The target is a bacterial dephospho-CoA kinase/protein folding accessory domain-containing protein: MFQALENRLVMESGMETPGQRVQRVVQEEIVIFDYDPAWPESFRREKDHLVSCLPGDLIRRIEHFGSTAVPGMAAKPIVDMLVEVADLQATRARIAPVLEAQGYEYFWRPTHGDDGPPFYAWFIKRDPQTGARTHHIHMVEGHFTEHWDRLLFRDYLIEHPEVAREYGALKMRLASAWSRDRAAYTRGKTEFIVSVTASCLKEK

The starting design is an 80-residue minibinder: MSSSELLSKLIKELLKELKKKFEEDYPDFDEESNEEYKEAVKDLQKVFEEFVKENNVSEENARALRRVLMLFIFYQMGGM

Binder helix 1 lies along the target helix running from T186 to A198, and helix 2 meets the target's R109 to G113 stretch. Helix 3 sits against target E146 to F153 and T186 to L201. All structures and effects here are computed predictions, not measurements.

Does D30Q send predicted binding up, down, or leave it flat? Up, by a lot, and this mutant becomes the incumbent. Neither side chain at this loop position holds a lasting contact, so local contacts don't explain the gain. Helix 1 does engage further: binder L7 and S8 reach target K202, and binder K19 forms a salt bridge with target E191. The benefit may be indirect.

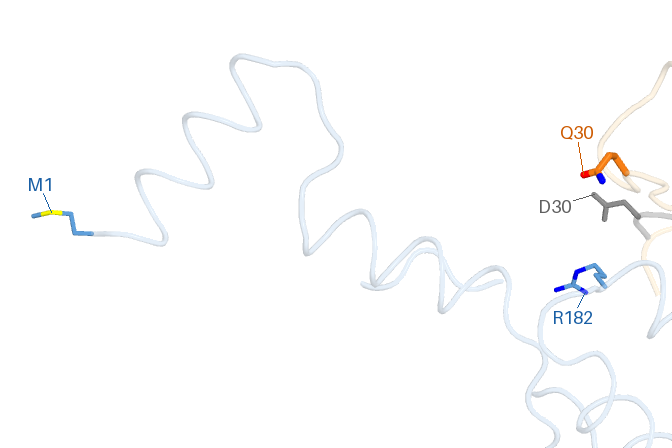
D30Q near target M1 and R182, with the old side chain gray, the new one orange and target residues blue. In every panel, a dashed line is a polar contact in that particular model; the text follows the consensus of the predictions, so the two can differ.

If E31D+Q45F were the only difference from the incumbent, would predicted binding stay the same? No, it would increase, and both substitutions are kept. Binder D31 preserves the glutamate's contacts with target R109, W122 and R133. In helix 2, F45 rests against target H112, which glutamine only grazed. Ring packing is a plausible reason, though neither substitution is tested alone.

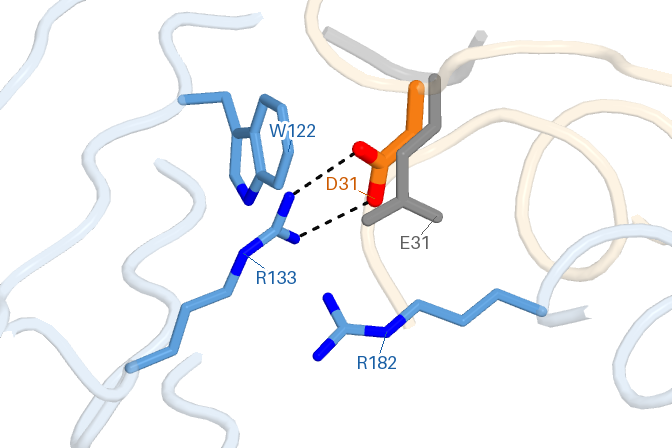
E31D with target W122, R133 and R182.

What is the predicted effect of R67V on binding? Negative. Valine in helix 3 still touches target L201 but cannot replace arginine's salt bridge to target D149. The binder shifts, and helix 1 loses its links to target K202 and E191, suggesting that the charge pair helps position it. R67 stays.

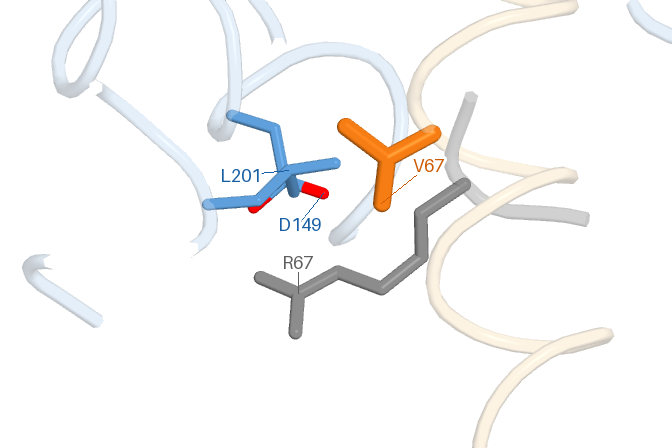
R67V with target D149 and L201.

Up, down, or flat: where does modelled binding go with P27A+F74I? Sharply down, so neither is kept. Binder A27 retains the loop's backbone hydrogen bond to target R187, and I74 in helix 3 still meets target H147 and R150, adding E146. Yet the binder moves, and its D31 lets go of target R109. Losing proline's rigidity or trading a flat ring for a branched side chain could each be responsible.

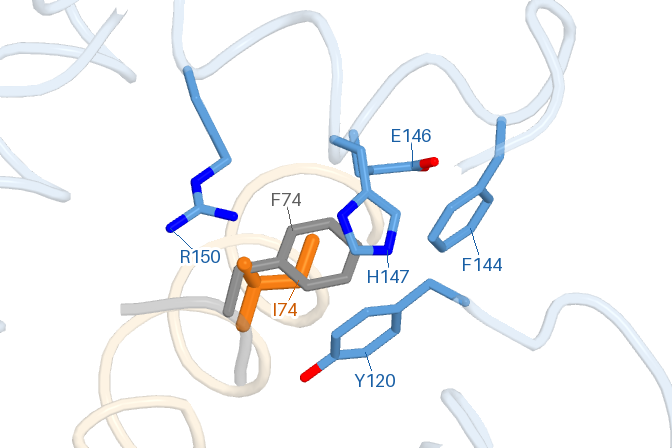
F74I with target Y120, E146, H147 and R150.

Would predicted binding be unchanged by G78Y+M80Q? No, it would rise, making this mutant the incumbent. At the end of helix 3, glycine scarcely reached target Y120, W122 and H138; tyrosine lies against them and hydrogen-bonds to target R109 and Y120. Binder Q80 keeps methionine's contact with target F65, and adds packing against target D80, a backbone hydrogen bond with S67, and hydrogen bonds to H138 and R150. Both substitutions appear to fill space while satisfying polar groups, but their shares cannot be separated.

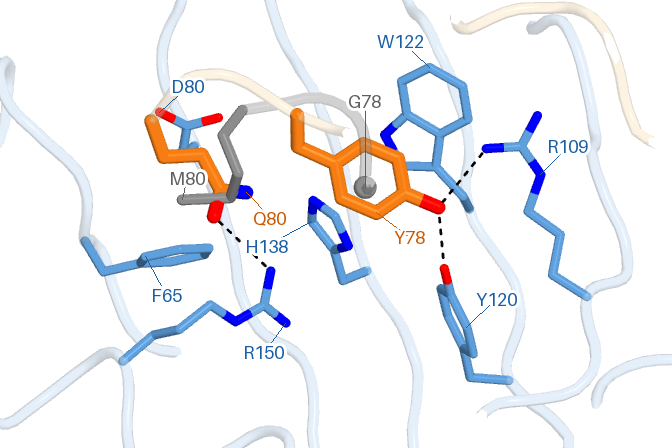
G78Y+M80Q with target F65, R109, Y120, W122, H138 and R150.

What verdict describes the expected effect of D31Y+Q80N on binding? Negative, and the incumbent stands. Binder D31, by now salt-bridged to target R133 and R182, gives way to an uncharged ring lying against target R182, A183 and T186. The shorter binder N80 bonds to target D80 and K189 instead of S67, H138 and R150. Either the lost charge or the rearranged terminus could explain the drop.

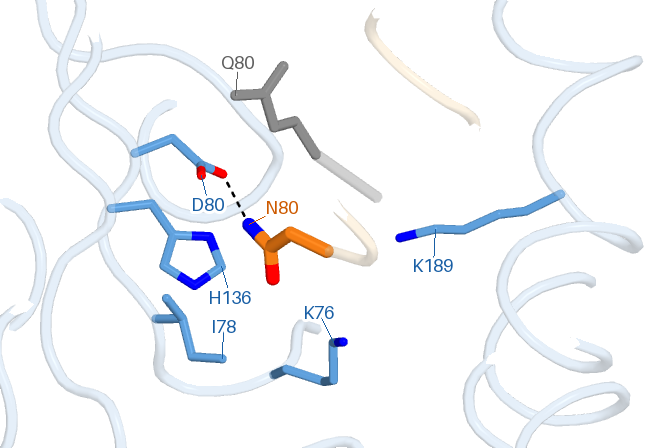
Q80N with target I78, D80 and K189, the old binder laid onto the new pose.

Is computed binding up, down, or flat with E32D? Flat, so E32 stays. The shorter loop residue keeps its contact with target F107 and its salt bridge to R133. It loses target I124 and R126 but also escapes the like charge of target E105, and these changes may cancel.

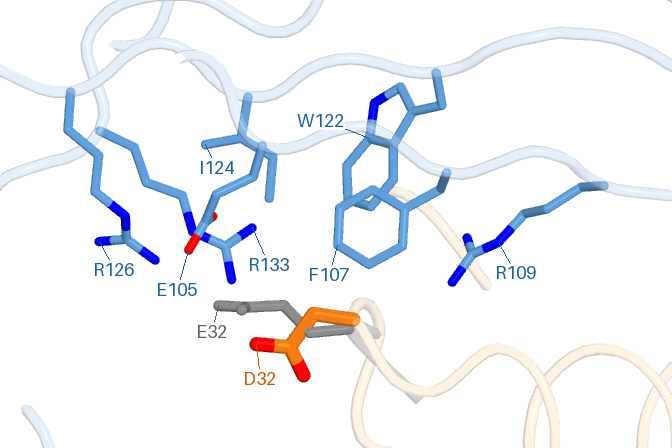
E32D with target E105, F107, I124, R126 and R133.

With only S8D+Q80E changed, would modelled binding hold steady? Yes, roughly, and the pair is not adopted. In helix 1, aspartate turns serine's hydrogen bond with target K202 into a salt bridge. Binder E80 settles against target G66 and S67, hydrogen-bonding to the latter but giving up glutamine's other partners. A gain may offset a loss, or both may matter little.

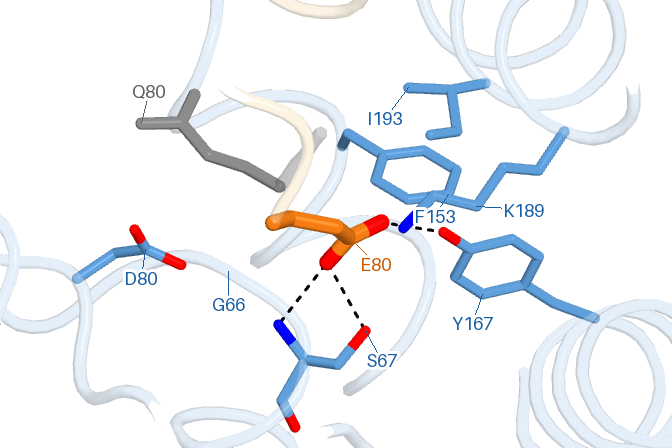
Q80E with nearby target residues, including G66, S67 and D80.

How is S8L+F74Y predicted to affect binding? Negatively, so both are dropped. Binder L8 cannot make serine's hydrogen bond to target K202. Binder Y74 keeps target R150 but leaves Y120, E146 and H147 for F65 and H138, while binder Q80 loses its packing. The extra hydroxyl may crowd this region, although the helix 1 loss could also contribute.

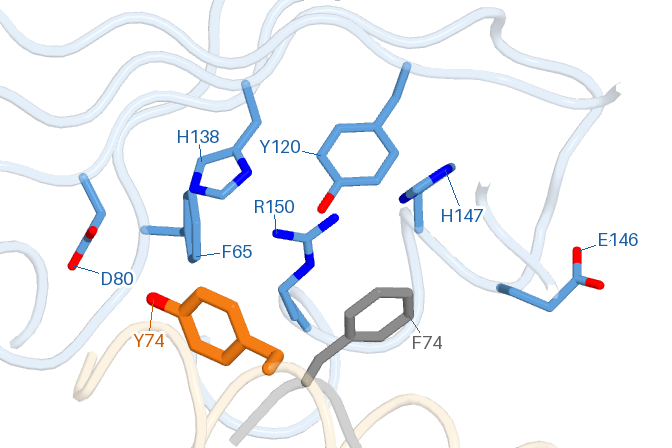
F74Y with target F65, Y120, H138, H147 and R150.

Up, down, or flat: what does Y26F+F45Y do to predicted binding? Down, steeply, and the incumbent remains. The binder's loop residue 26 loses only a glancing touch on target R187, and its Y45 still lies against target H112. These local contacts hardly explain so large a fall. Farther away, the binder loses its hold on target K202 and the backbone bond from its D31 to target R109.

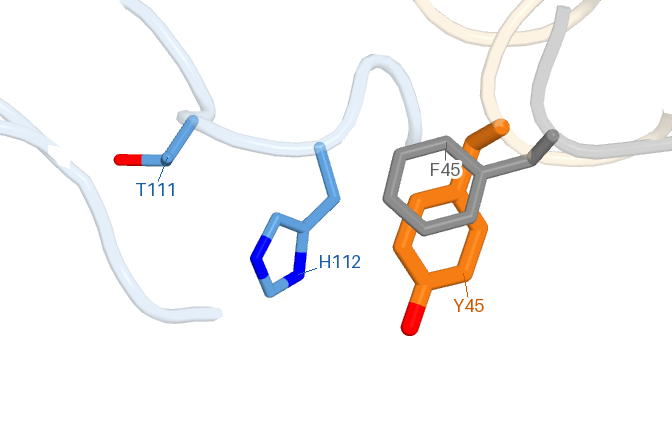
F45Y with target T111 and H112.

Would a mutant differing only by E32R+F45Y be expected to bind like the incumbent? No, its predicted binding is far weaker, and it is discarded. Binder E32 paired with target R126 and R133; arginine, presumably repelled by them, finds no stable partner. Binder Y45 comes away from target H112 as the pose changes. Since F45Y also appears in the preceding mutant, the charge reversal cannot take all the blame with certainty.

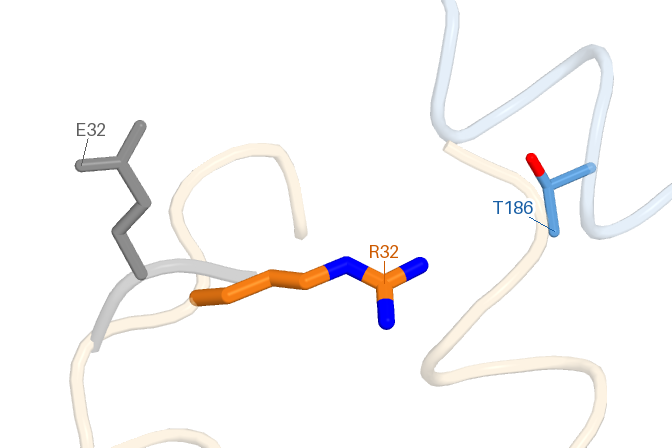
E32R with target T186, the old binder laid onto the new pose.

What, is the modelled effect of E32R+K38R on binding? Negative, strongly so, and neither is carried forward. In helix 2, R38 preserves lysine's salt bridge to target D115, while touching D114 instead of P110. Binder R32 again loses the glutamate's contacts, the pose moves, and binder D31 leaves target R109 and W122. The repetition points toward a positive charge being unwelcome beside the target's arginines, though E32R is never tested alone.

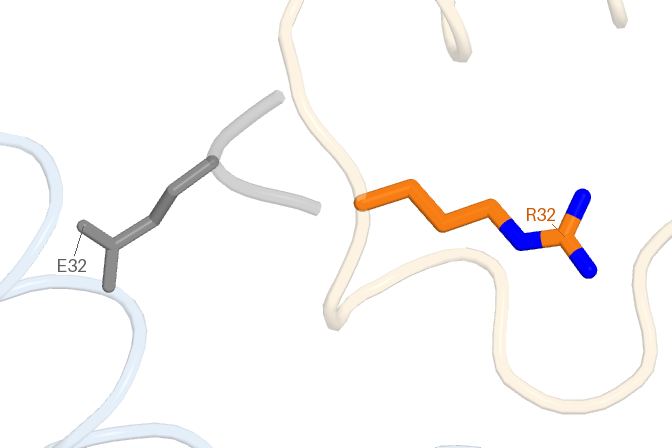
E32R, the old binder laid onto the new pose, with no target residue close enough to draw.

Does F74H+Y75L leave predicted binding up, down, or flat? Flat, and the incumbent is retained. In helix 3, H74 keeps a planar ring against target H147 and R150, though it loses Y120 and E146. Binder L75 gives up tyrosine's hydrogen bond to the backbone of target R150, but still touches I193 and adds T190. That bond seems dispensable, at least in this combination.

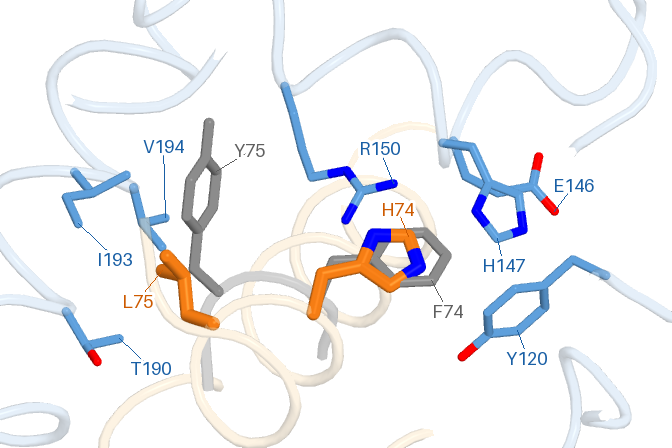
F74H+Y75L with target H147, R150, T190 and I193.

If D31E+E32V were the only change, would computed binding remain the same? No, it would decrease, so both incumbent residues stay. Binder E31 keeps the salt bridge to target R133 but not the one to R182. Binder V32 makes nonpolar contact with target V22, F107 and W122, and cannot pair with R126 or R133. The new packing apparently fails to repay the loop's lost charge pairs.

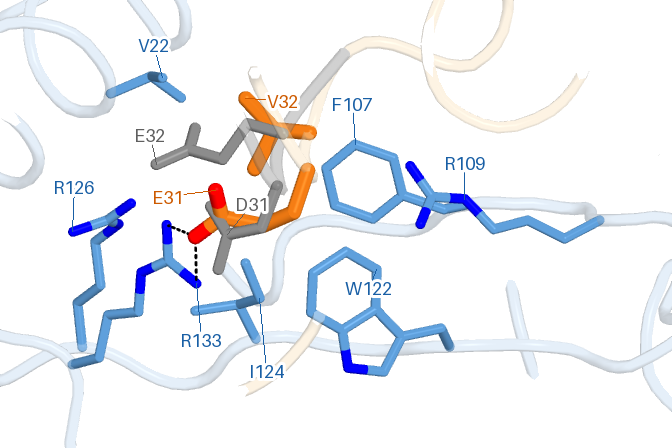
D31E+E32V with target V22, F107, W122, R126 and R133.

Which word sums up the predicted effect of L15I on binding? Neutral. Isoleucine in helix 1 covers target V194 as leucine does and also touches E191. Either hydrophobic shape seems to serve, and L15 is left in place.

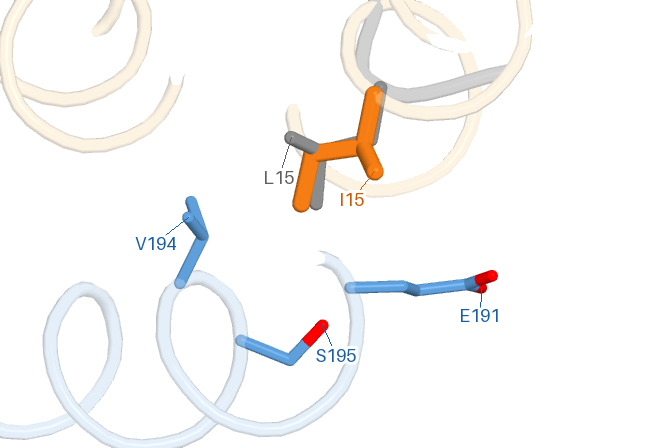
L15I with target E191, V194 and S195.

Up, down, or flat: how does expected binding respond to S33G+L71W? Far down, and the mutant is set aside. In helix 3, leucine fits among target D149, R150, V194 and T197. Tryptophan hydrogen-bonds to the backbone of target D149 and reaches F153, C200 and L201, but the binder shifts and loses target K202. The binder's loop residue 33 only brushes the target, before and after. Excess bulk at 71 is a likely cause, though glycine's flexibility may contribute.

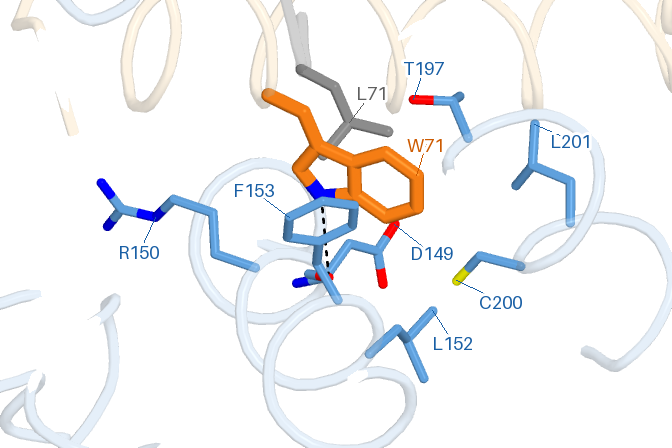
L71W with target D149, F153, T197, C200 and L201.

The best design carries D30Q+E31D+Q45F+G78Y+M80Q and is predicted to bind far better than the start, with a confidently modelled interface: MSSSELLSKLIKELLKELKKKFEEDYPDFQDESNEEYKEAVKDLFKVFEEFVKENNVSEENARALRRVLMLFIFYQMYGQ

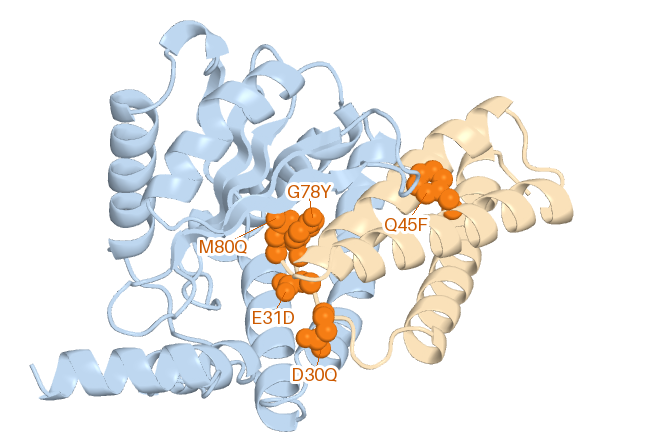
The final complex, with the target pale blue, the binder pale orange and side chains that differ from the start as orange spheres.

The predictions favor a binder loop with neutral glutamine at 30 and acids at 31 and 32, facing target R126, R133 and R182. Aspartate appears at 31 in the best design, and either acid serves at 32. In helix 2, they favor phenylalanine at 45 against target H112. Helix 3 does best with arginine at 67 for target D149, leucine at 71, and a compact ring at 74, followed by Y78 and Q80, which combine packing with hydrogen bonds. In helix 1, a polar or acidic residue at 8 reaches target K202, and leucine or isoleucine suits 15.

The models disfavor valine at binder position 67. Judging only from paired substitutions, they also argue against removing or reversing the negative charges at 31 and 32, tyrosine at 45 or 74, isoleucine at 74, and tryptophan at 71.